# Antibody Fv design against a Bacillaceae WYL domain-containing protein

Target, a WYL domain-containing protein from Bacillaceae: MVGLLNKSLYEKEKIMIYYIDSDGKVSQRIIRVVGIDEEKVLAYCYYRKQVRSFKLENILSCGQIKRSVGA

Starting Fv, numbered sequentially along each chain: VH: DVQLQESGPSLVKPSQTLSLTCSVTGDSISSNHHSWIRKFPGNRLEYMGYVGPKSRTLYNPSLKSRISITRDTSKNQYYLDLNSVTTEDTATYYCANIINPYWGQGTLVTVSA VL: DIVLTQSPATLSVTPGNSVSLSCRASQSVKRFLHWYQQKSHESPRLLIKYTGEAASGIPSRFSGSGSGTDFTLSINSVETEDFGMYFCQQVDSIRFTFGGGTKLEIK

Predicted structure:
């Protein structure tokens, strides 16, 4: 999982994550990672069109997006 | 072409601070993550850490109290400061962007009395 | 941190023969493993990224395989220019780590 987050960070590519919120609700998010540390990921969220913070522990899975990422 | 070049002293005394500069040409450092890696005698490689956009850093925990990686985007340079060195810090130091596989030539730093 | 164990430490081979170099991770790194070559007095050169993707300009005799914890770099028909050190690196964790290296030497 962290490997794909690192790839998004360094190669500036879109990825898809499944994220669980504090209410236990799972949602799919399209993001591009802009920072990462031991506890959280800072990423541009394409739906919200803004940078958001995601707790690493709440990222259930991530996957590549088969289409090329736009600029 | 992107090129990275390390510069700094080749000899540092124990207890002093090792300070190195990485000069980057062919691309701007402002939006990328920039790393320092070192190779000890005996060929062991150690990832030291990075500095990235908004001066975010991540450091190898074994170095966390002694290491600082900073940058100056106006000079297109980034820097390594390693405090309180011992002879065990003798190594070849590389600046690198290891995902977009650009490595500098490396510079040997000897820590000796 | 994720420990990468490379074996053998030294591998002697006659040019023209094929070899395989092993890298084992202390936990799964999925496919996020790179291979580097470092010849004497040179900086590391990326050979294979993400387990099996050859880097630009790398001869086709180099290939990578594996997943999870077990990875292999294969060199088909070793040439004299291939002698040197080979390192694996994992990029599945926040702090990248390298293997201890395998020295590929003649005979």

Every structure and outcome here is a computed view of the interface, and none comes from an experiment.

## The CDR loops of VH and VL

Trial 1 pairs VH H33W with VL K30W, which weakens predicted affinity. Neither the starting Fv nor this variant has a reliable placement on the target, so there are no contacts to explain why the large rings fare worse.

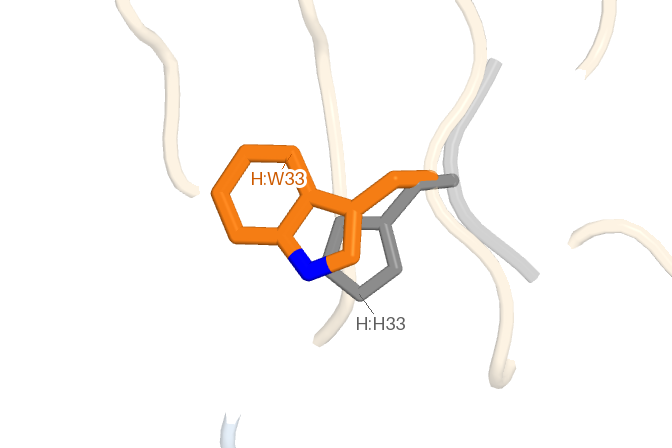
VH H33W with the old binder overlaid on the new pose, old side chain gray and new orange; target residues, blue in these close-ups, are too distant to appear. Throughout, dashed lines are the polar contacts of just the one model drawn; only those that persist from model to model count as bonds in the text.

With VL K30N and VL Y50D, in trial 2, the complex is expected to form less readily. The pair removes a positive charge and swaps a ring for a carboxylate, and the pose stays uncertain.

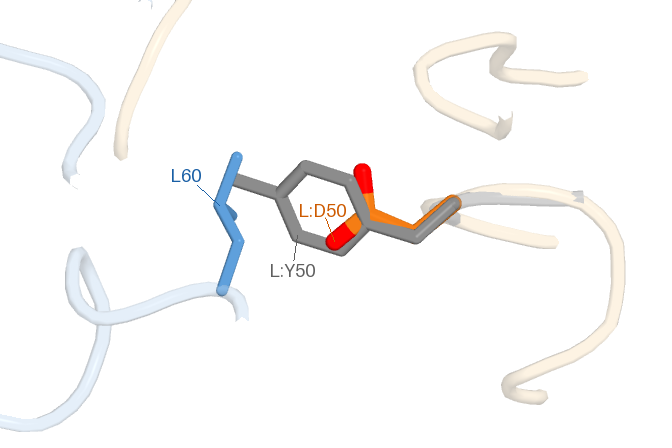
VL Y50D with target Leu60, the old binder overlaid on the new pose.

Introducing VL F32Q and VL F96N in trial 3 decreases predicted affinity. Two aromatic faces become polar amides, again without a trustworthy pose.

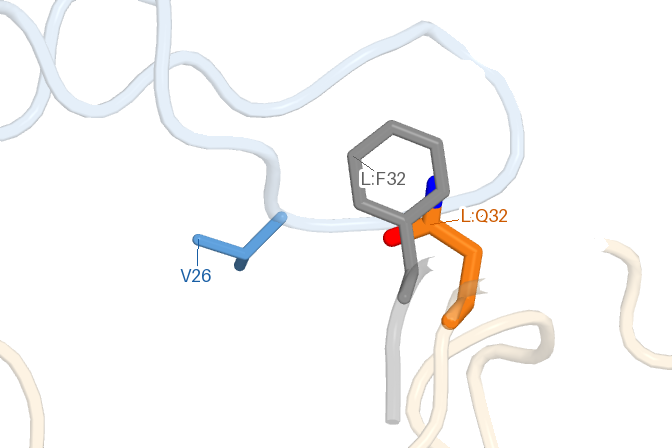
VL F32Q with target Val26, the old binder overlaid on the new pose.

In trial 4, VL F32I alone weakens the modelled interaction. Isoleucine is still hydrophobic, so ring shape may matter here, though no dependable contacts support that inference.

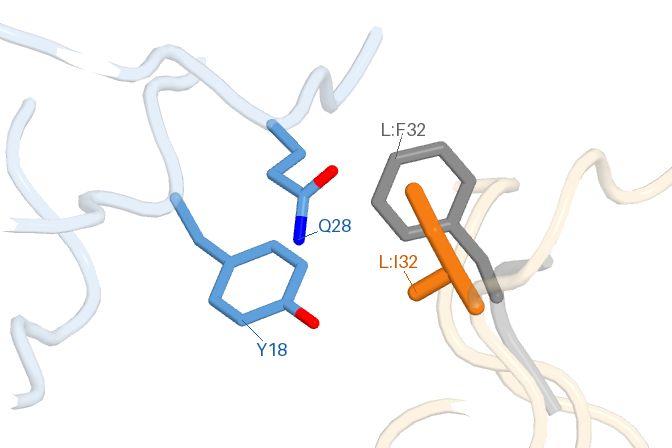
VL F32I with target Tyr18 and Gln28, the old binder overlaid on the new pose.

After VH I99W, VH N100D, VL Y50L and VL I94Q, trial 5 shows a loss in predicted affinity. The binder remains unsettled, and the four effects cannot be separated.

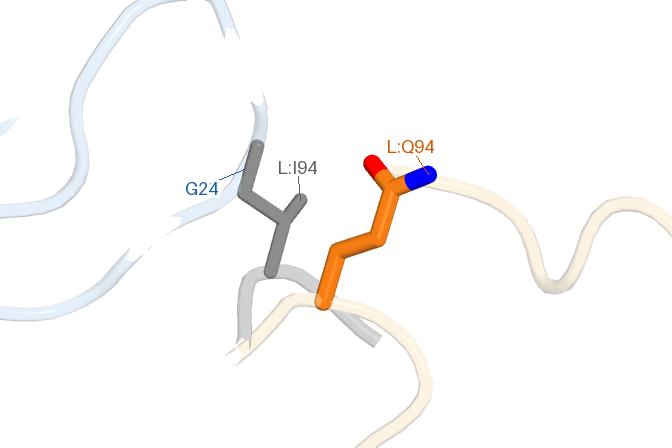
VL I94Q with target Gly24, the old binder overlaid on the new pose.

Trial 6 combines VH L58D with VL V91L and also lowers computed affinity. Neither the added charge nor the longer aliphatic side chain yields a defined interface, so the starting Fv remains the working design.

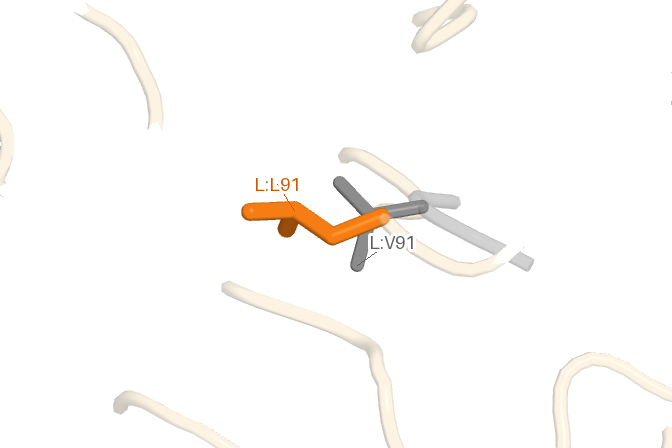
VL V91L, the old binder overlaid on the new pose, with no target residue near enough to show.

With VH H33V and VL F32Y, in trial 7, the complex is predicted to form more readily. A credible pose now appears on the target's N-terminal helix: VH Val33 rests against Leu9 and Tyr10, and VL Tyr32 lies over Gly3 and Leu4. Valine offers a compact nonpolar surface, while glycine leaves room for a ring to approach the helix. Either substitution could be responsible, and both enter the working design.

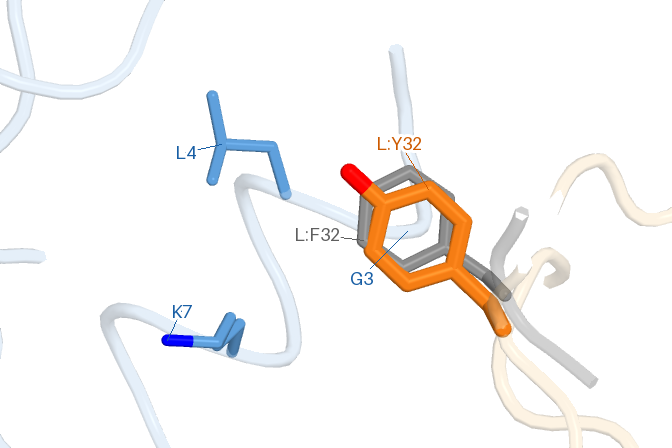
VL F32Y with target Gly3, Leu4 and Lys7.

## CDR-H2, CDR-L3 and their neighbors

Introducing VH K54L and VL V91S in trial 8 increases predicted affinity. VH Leu54 meets target Val51 as the lysine did, plausibly a better match for a nonpolar partner. VL Ser91 keeps valine's backbone hydrogen bond to target Asn6. Nearby, VL Ile94 gains contact with target Ile36, while VL Asp92 loses a backbone-to-backbone bond with target Gly3. Both substitutions are kept.

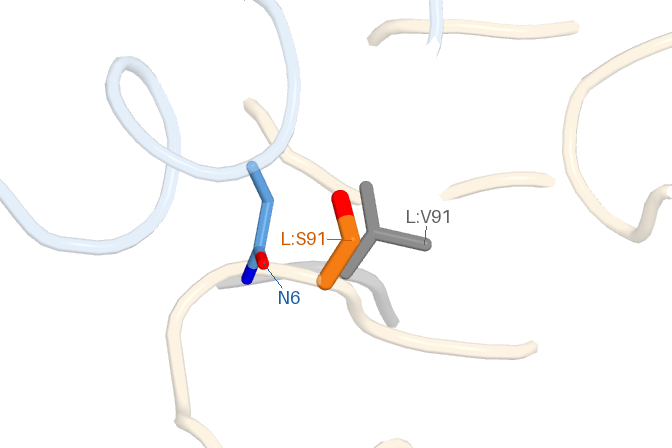
VL V91S with target Asn6.

In trial 9, with VH L54I and VH I99R, the modelled interaction is about as strong as before. VH Ile54 shifts from target Val51 to Leu42. VH Arg99 gives up isoleucine's packing on target Tyr10 and sits near the like-charged Lys12. That looks unfavorable, but new contact between VL Ile94 and target Val2 may help offset it. The working design is unchanged.

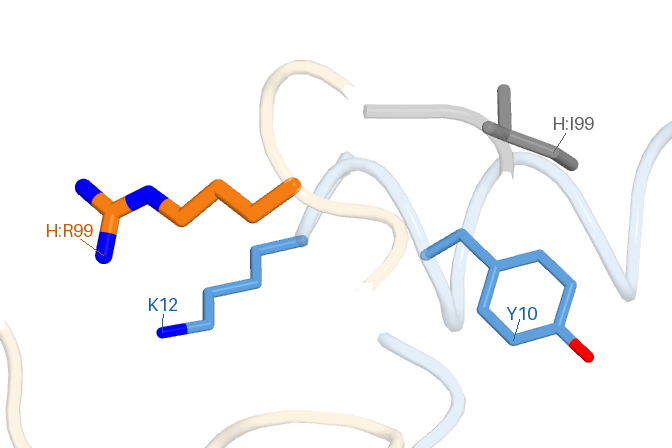
VH I99R with target Tyr10 and Lys12, the old binder overlaid on the new pose.

After VL Y32D and VL I94Y, trial 10 shows a large loss in predicted affinity, and the pose becomes unreliable. VL Tyr32 covers target Gly3 and Leu4 in the working design, a job poorly suited to a small charged group. VL Ile94 fits against target Ile36 and Glu38, where tyrosine may be too bulky. Neither change is kept.

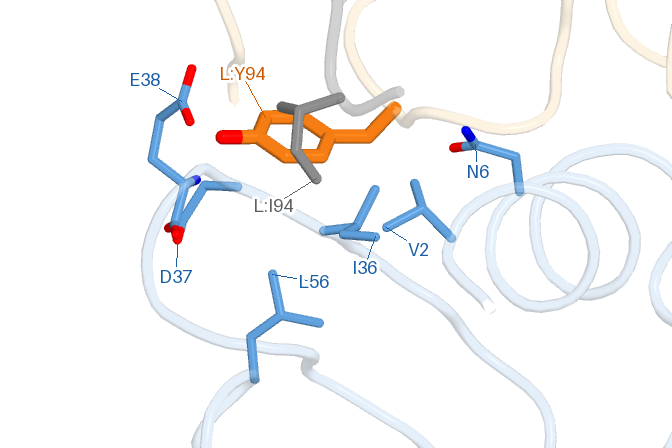
VL I94Y on the earlier design's pose, with target Val2, Asn6, Ile36, Asp37, Glu38 and Leu56.

Trial 11, VL S91L with VL D92V, sharply weakens predicted affinity. Again no dependable pose survives, so the pair is dropped. Valine cannot make the hydrogen bond from VL Asp92 to the target's Gly3 backbone, and leucine may crowd the spot where the VL Ser91 backbone meets target Asn6.

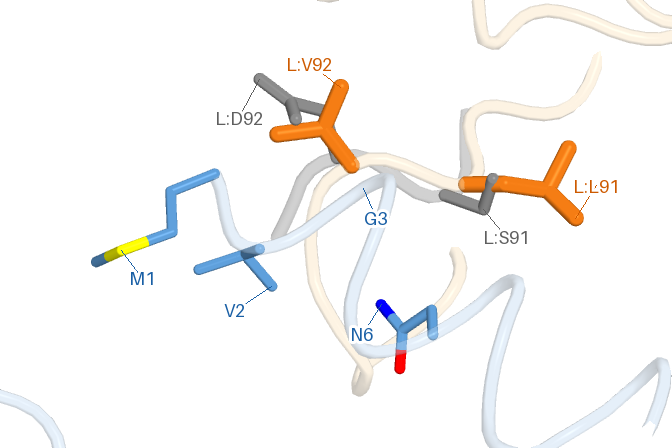
VL S91L and D92V on the earlier design's pose, with target Met1, Val2, Gly3 and Asn6.

With VH R56T alone, in trial 12, the complex is expected to form more readily. The arginine makes a salt bridge with target Asp37, but also lies close to the positive Lys40. Threonine instead hydrogen-bonds to the backbone of target Val34 and lies against Gly35, retaining contact with Leu42. VH Tyr50 also gains packing on target Ile36, and VL Ile94 on Val2. A close fit to the strand seems worth more than a salt bridge amid mixed charges, and the substitution is carried forward.

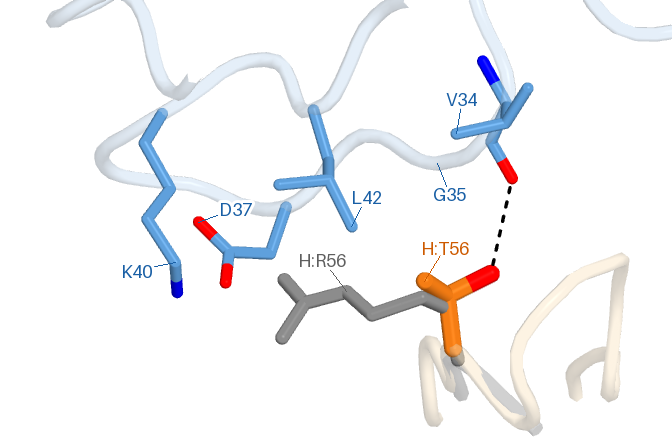
VH R56T with target Val34, Gly35, Asp37, Lys40 and Leu42.

Introducing VH L58I, VH I99S, VL I94V and VL F96Y in trial 13 decreases predicted affinity. VL Ile94 spans target Val2, Ile36, Asp37 and Glu38, whereas the shorter valine reaches only Ile36. VH Ser99 still touches target Tyr10, and VL Tyr96 adds a hydrogen bond to it, but VH Tyr47 loses its own. VH Tyr50 also loses packing on target Leu9 and Ile36. These losses apparently outweigh new contacts to target Glu38 from VH Ile58 and VL Arg95, and the set is discarded.

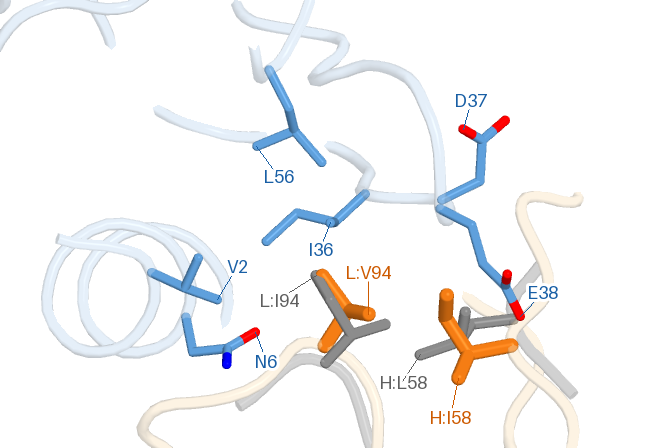
VL I94V and VH L58I with target Val2, Asn6, Ile36, Asp37, Glu38 and Leu56.

In trial 14, VH N32W, VH T57Y, VH L58Y and VL I94L strengthen the modelled interaction. VH Trp32 replaces a hydrogen bond to target Lys12 with packing, for which lysine's long aliphatic stem is well suited. VH Tyr58 reaches target Glu38 as well as Asp37, while VH Tyr57 only grazes the target, like the threonine before it. VL Leu94 keeps isoleucine's partners, and VL Tyr32 gains a hydrogen bond to the target's Leu4 backbone. All four join the working design, with their individual contributions unresolved.

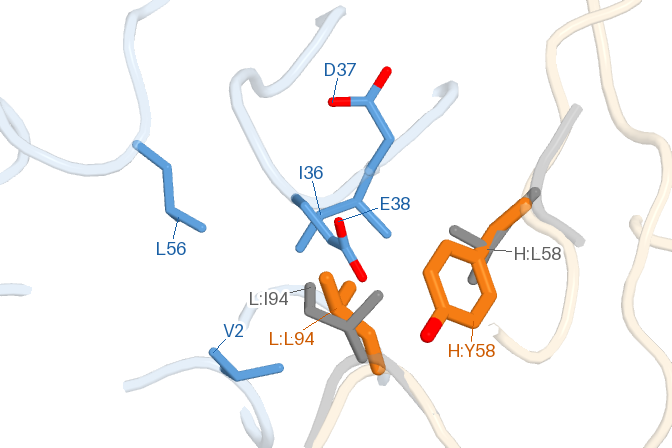
VL I94L and VH L58Y with target Val2, Ile36, Asp37, Glu38 and Leu56.

## The surface around target Tyr10

After VH S35F, VH Y50R, VH N100D and VL Y32I, trial 15 shows a large drop in predicted affinity. VH Phe35 reaches target Tyr10, but much else comes apart. VH Arg50 loses tyrosine's packing on target Leu9 and its hydrogen bond to the Ile36 backbone. VH Asp100 loses asparagine's bond to the target's Tyr10 backbone, and VL Ile32 retains Gly3 but not Leu4. The VH Tyr47 bond to target Tyr10 goes too, as do the CDR-H1 contacts with Lys12. Losing two well-placed rings is a plausible cause, and none of the four is kept.

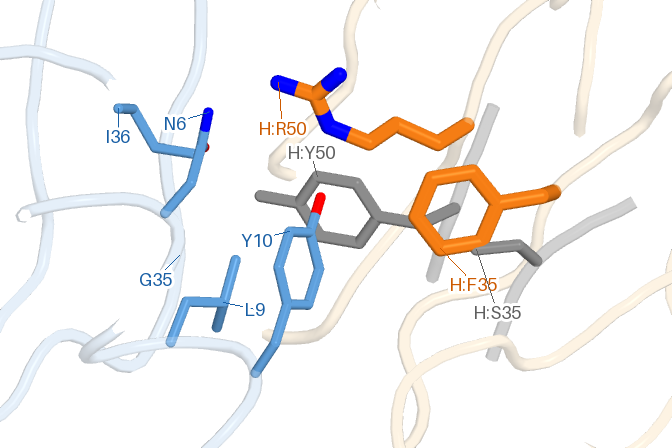
VH Y50R and S35F with target Asn6, Leu9, Tyr10, Gly35 and Ile36.

Trial 16, VH I98L with VH I99G, improves predicted affinity. VH Ile98 has no consistent partner, but leucine packs against target Tyr10, taking over from position 99, where glycine now only brushes Tyr10 and Glu11. Glycine's flexibility may let the loop make this exchange. However, VH Asn100 loses its hydrogen bond and VH Tyr58 its packing, so the contacts explain the gain only partly. Both substitutions are retained.

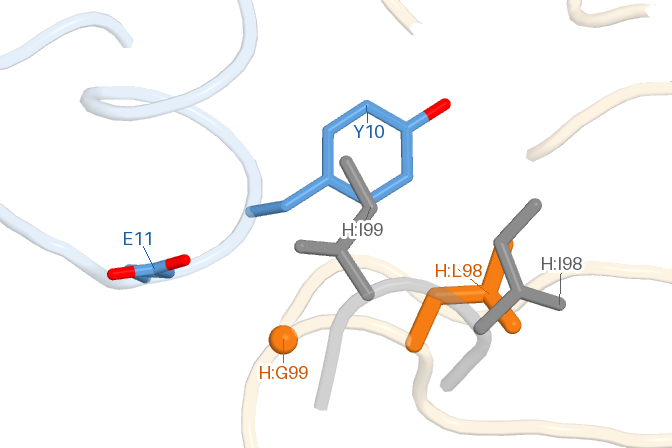
VH I99G and I98L with target Tyr10 and Glu11, the old binder overlaid on the new pose.

With VH Y50W and VL Y32W, in trial 17, the complex is expected to form about as readily as before. VH Trp50 keeps target Leu9, adds Gly35 and trades the hydrogen bond to the Ile36 backbone for one to Tyr10. VL Trp32 extends to target Lys7 but loses the bond to the Leu4 backbone. Broader packing seems to balance the lost backbone bonds, and the tyrosines stay.

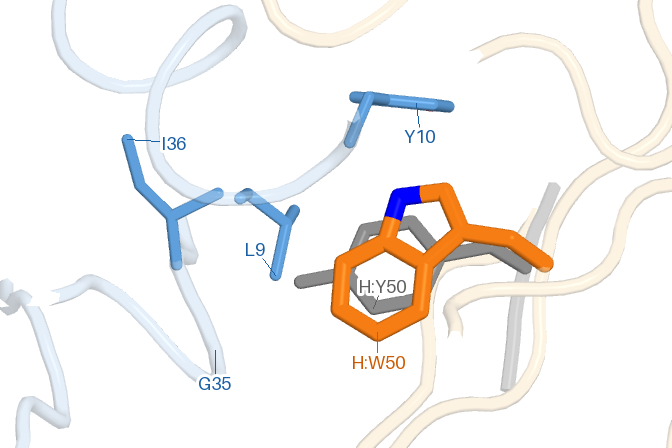
VH Y50W with target Leu9, Tyr10, Gly35 and Ile36.

## What this target wants

The best design comes from trial 16, with a confidently modelled interface and far better predicted binding than the start.

Its sequence: VH: DVQLQESGPSLVKPSQTLSLTCSVTGDSISSWVHSWIRKFPGNRLEYMGYVGPLSTYYYNPSLKSRISITRDTSKNQYYLDLNSVTTEDTATYYCANLGNPYWGQGTLVTVSA VL: DIVLTQSPATLSVTPGNSVSLSCRASQSVKRYLHWYQQKSHESPRLLIKYTGEAASGIPSRFSGSGSGTDFTLSINSVETEDFGMYFCQQSDSLRFTFGGGTKLEIK

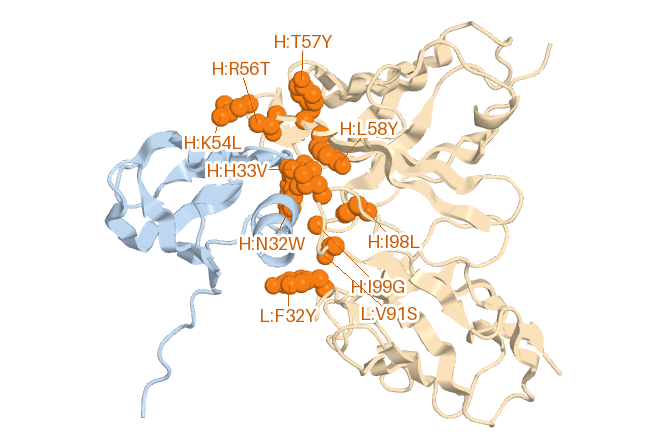
The final complex, target pale blue and binder pale orange, with side chains that differ from the start as orange spheres.

The predictions favor a largely nonpolar grip on the target's N-terminal helix. Target Tyr10 is central, surrounded by VH Val33, VH Leu98 and VL Phe96 and hydrogen-bonded to the framework residue VH Tyr47. Aromatic rings suit VH 50, against target Leu9, and VL 32, over Gly3 and Leu4; two tryptophans do about as well as two tyrosines. VH Ser31 and Trp32 hold target Lys12, while VL Tyr50 meets Lys7 and Glu11. CDR-L3 supplies hydrogen bonds, from the Ser91 and Ser93 backbones to target Asn6 and from Asp92 to Gly3.

Along the target's strands, the predictions favor a short polar threonine at VH 56 to reach the Val34 backbone, an aliphatic residue at VH 54, and leucine or isoleucine at VL 94 beside Ile36.

They disfavor arginine at VH 56 and variants that put charges in place of the rings at VH 50 or VL 32. Variants that shrink VL 94 or make it aromatic also fare worse, as does the one with hydrophobic residues at both VL 91 and 92. Apart from VH 56, these warnings rest on combined substitutions, so the blame on any single position is an inference.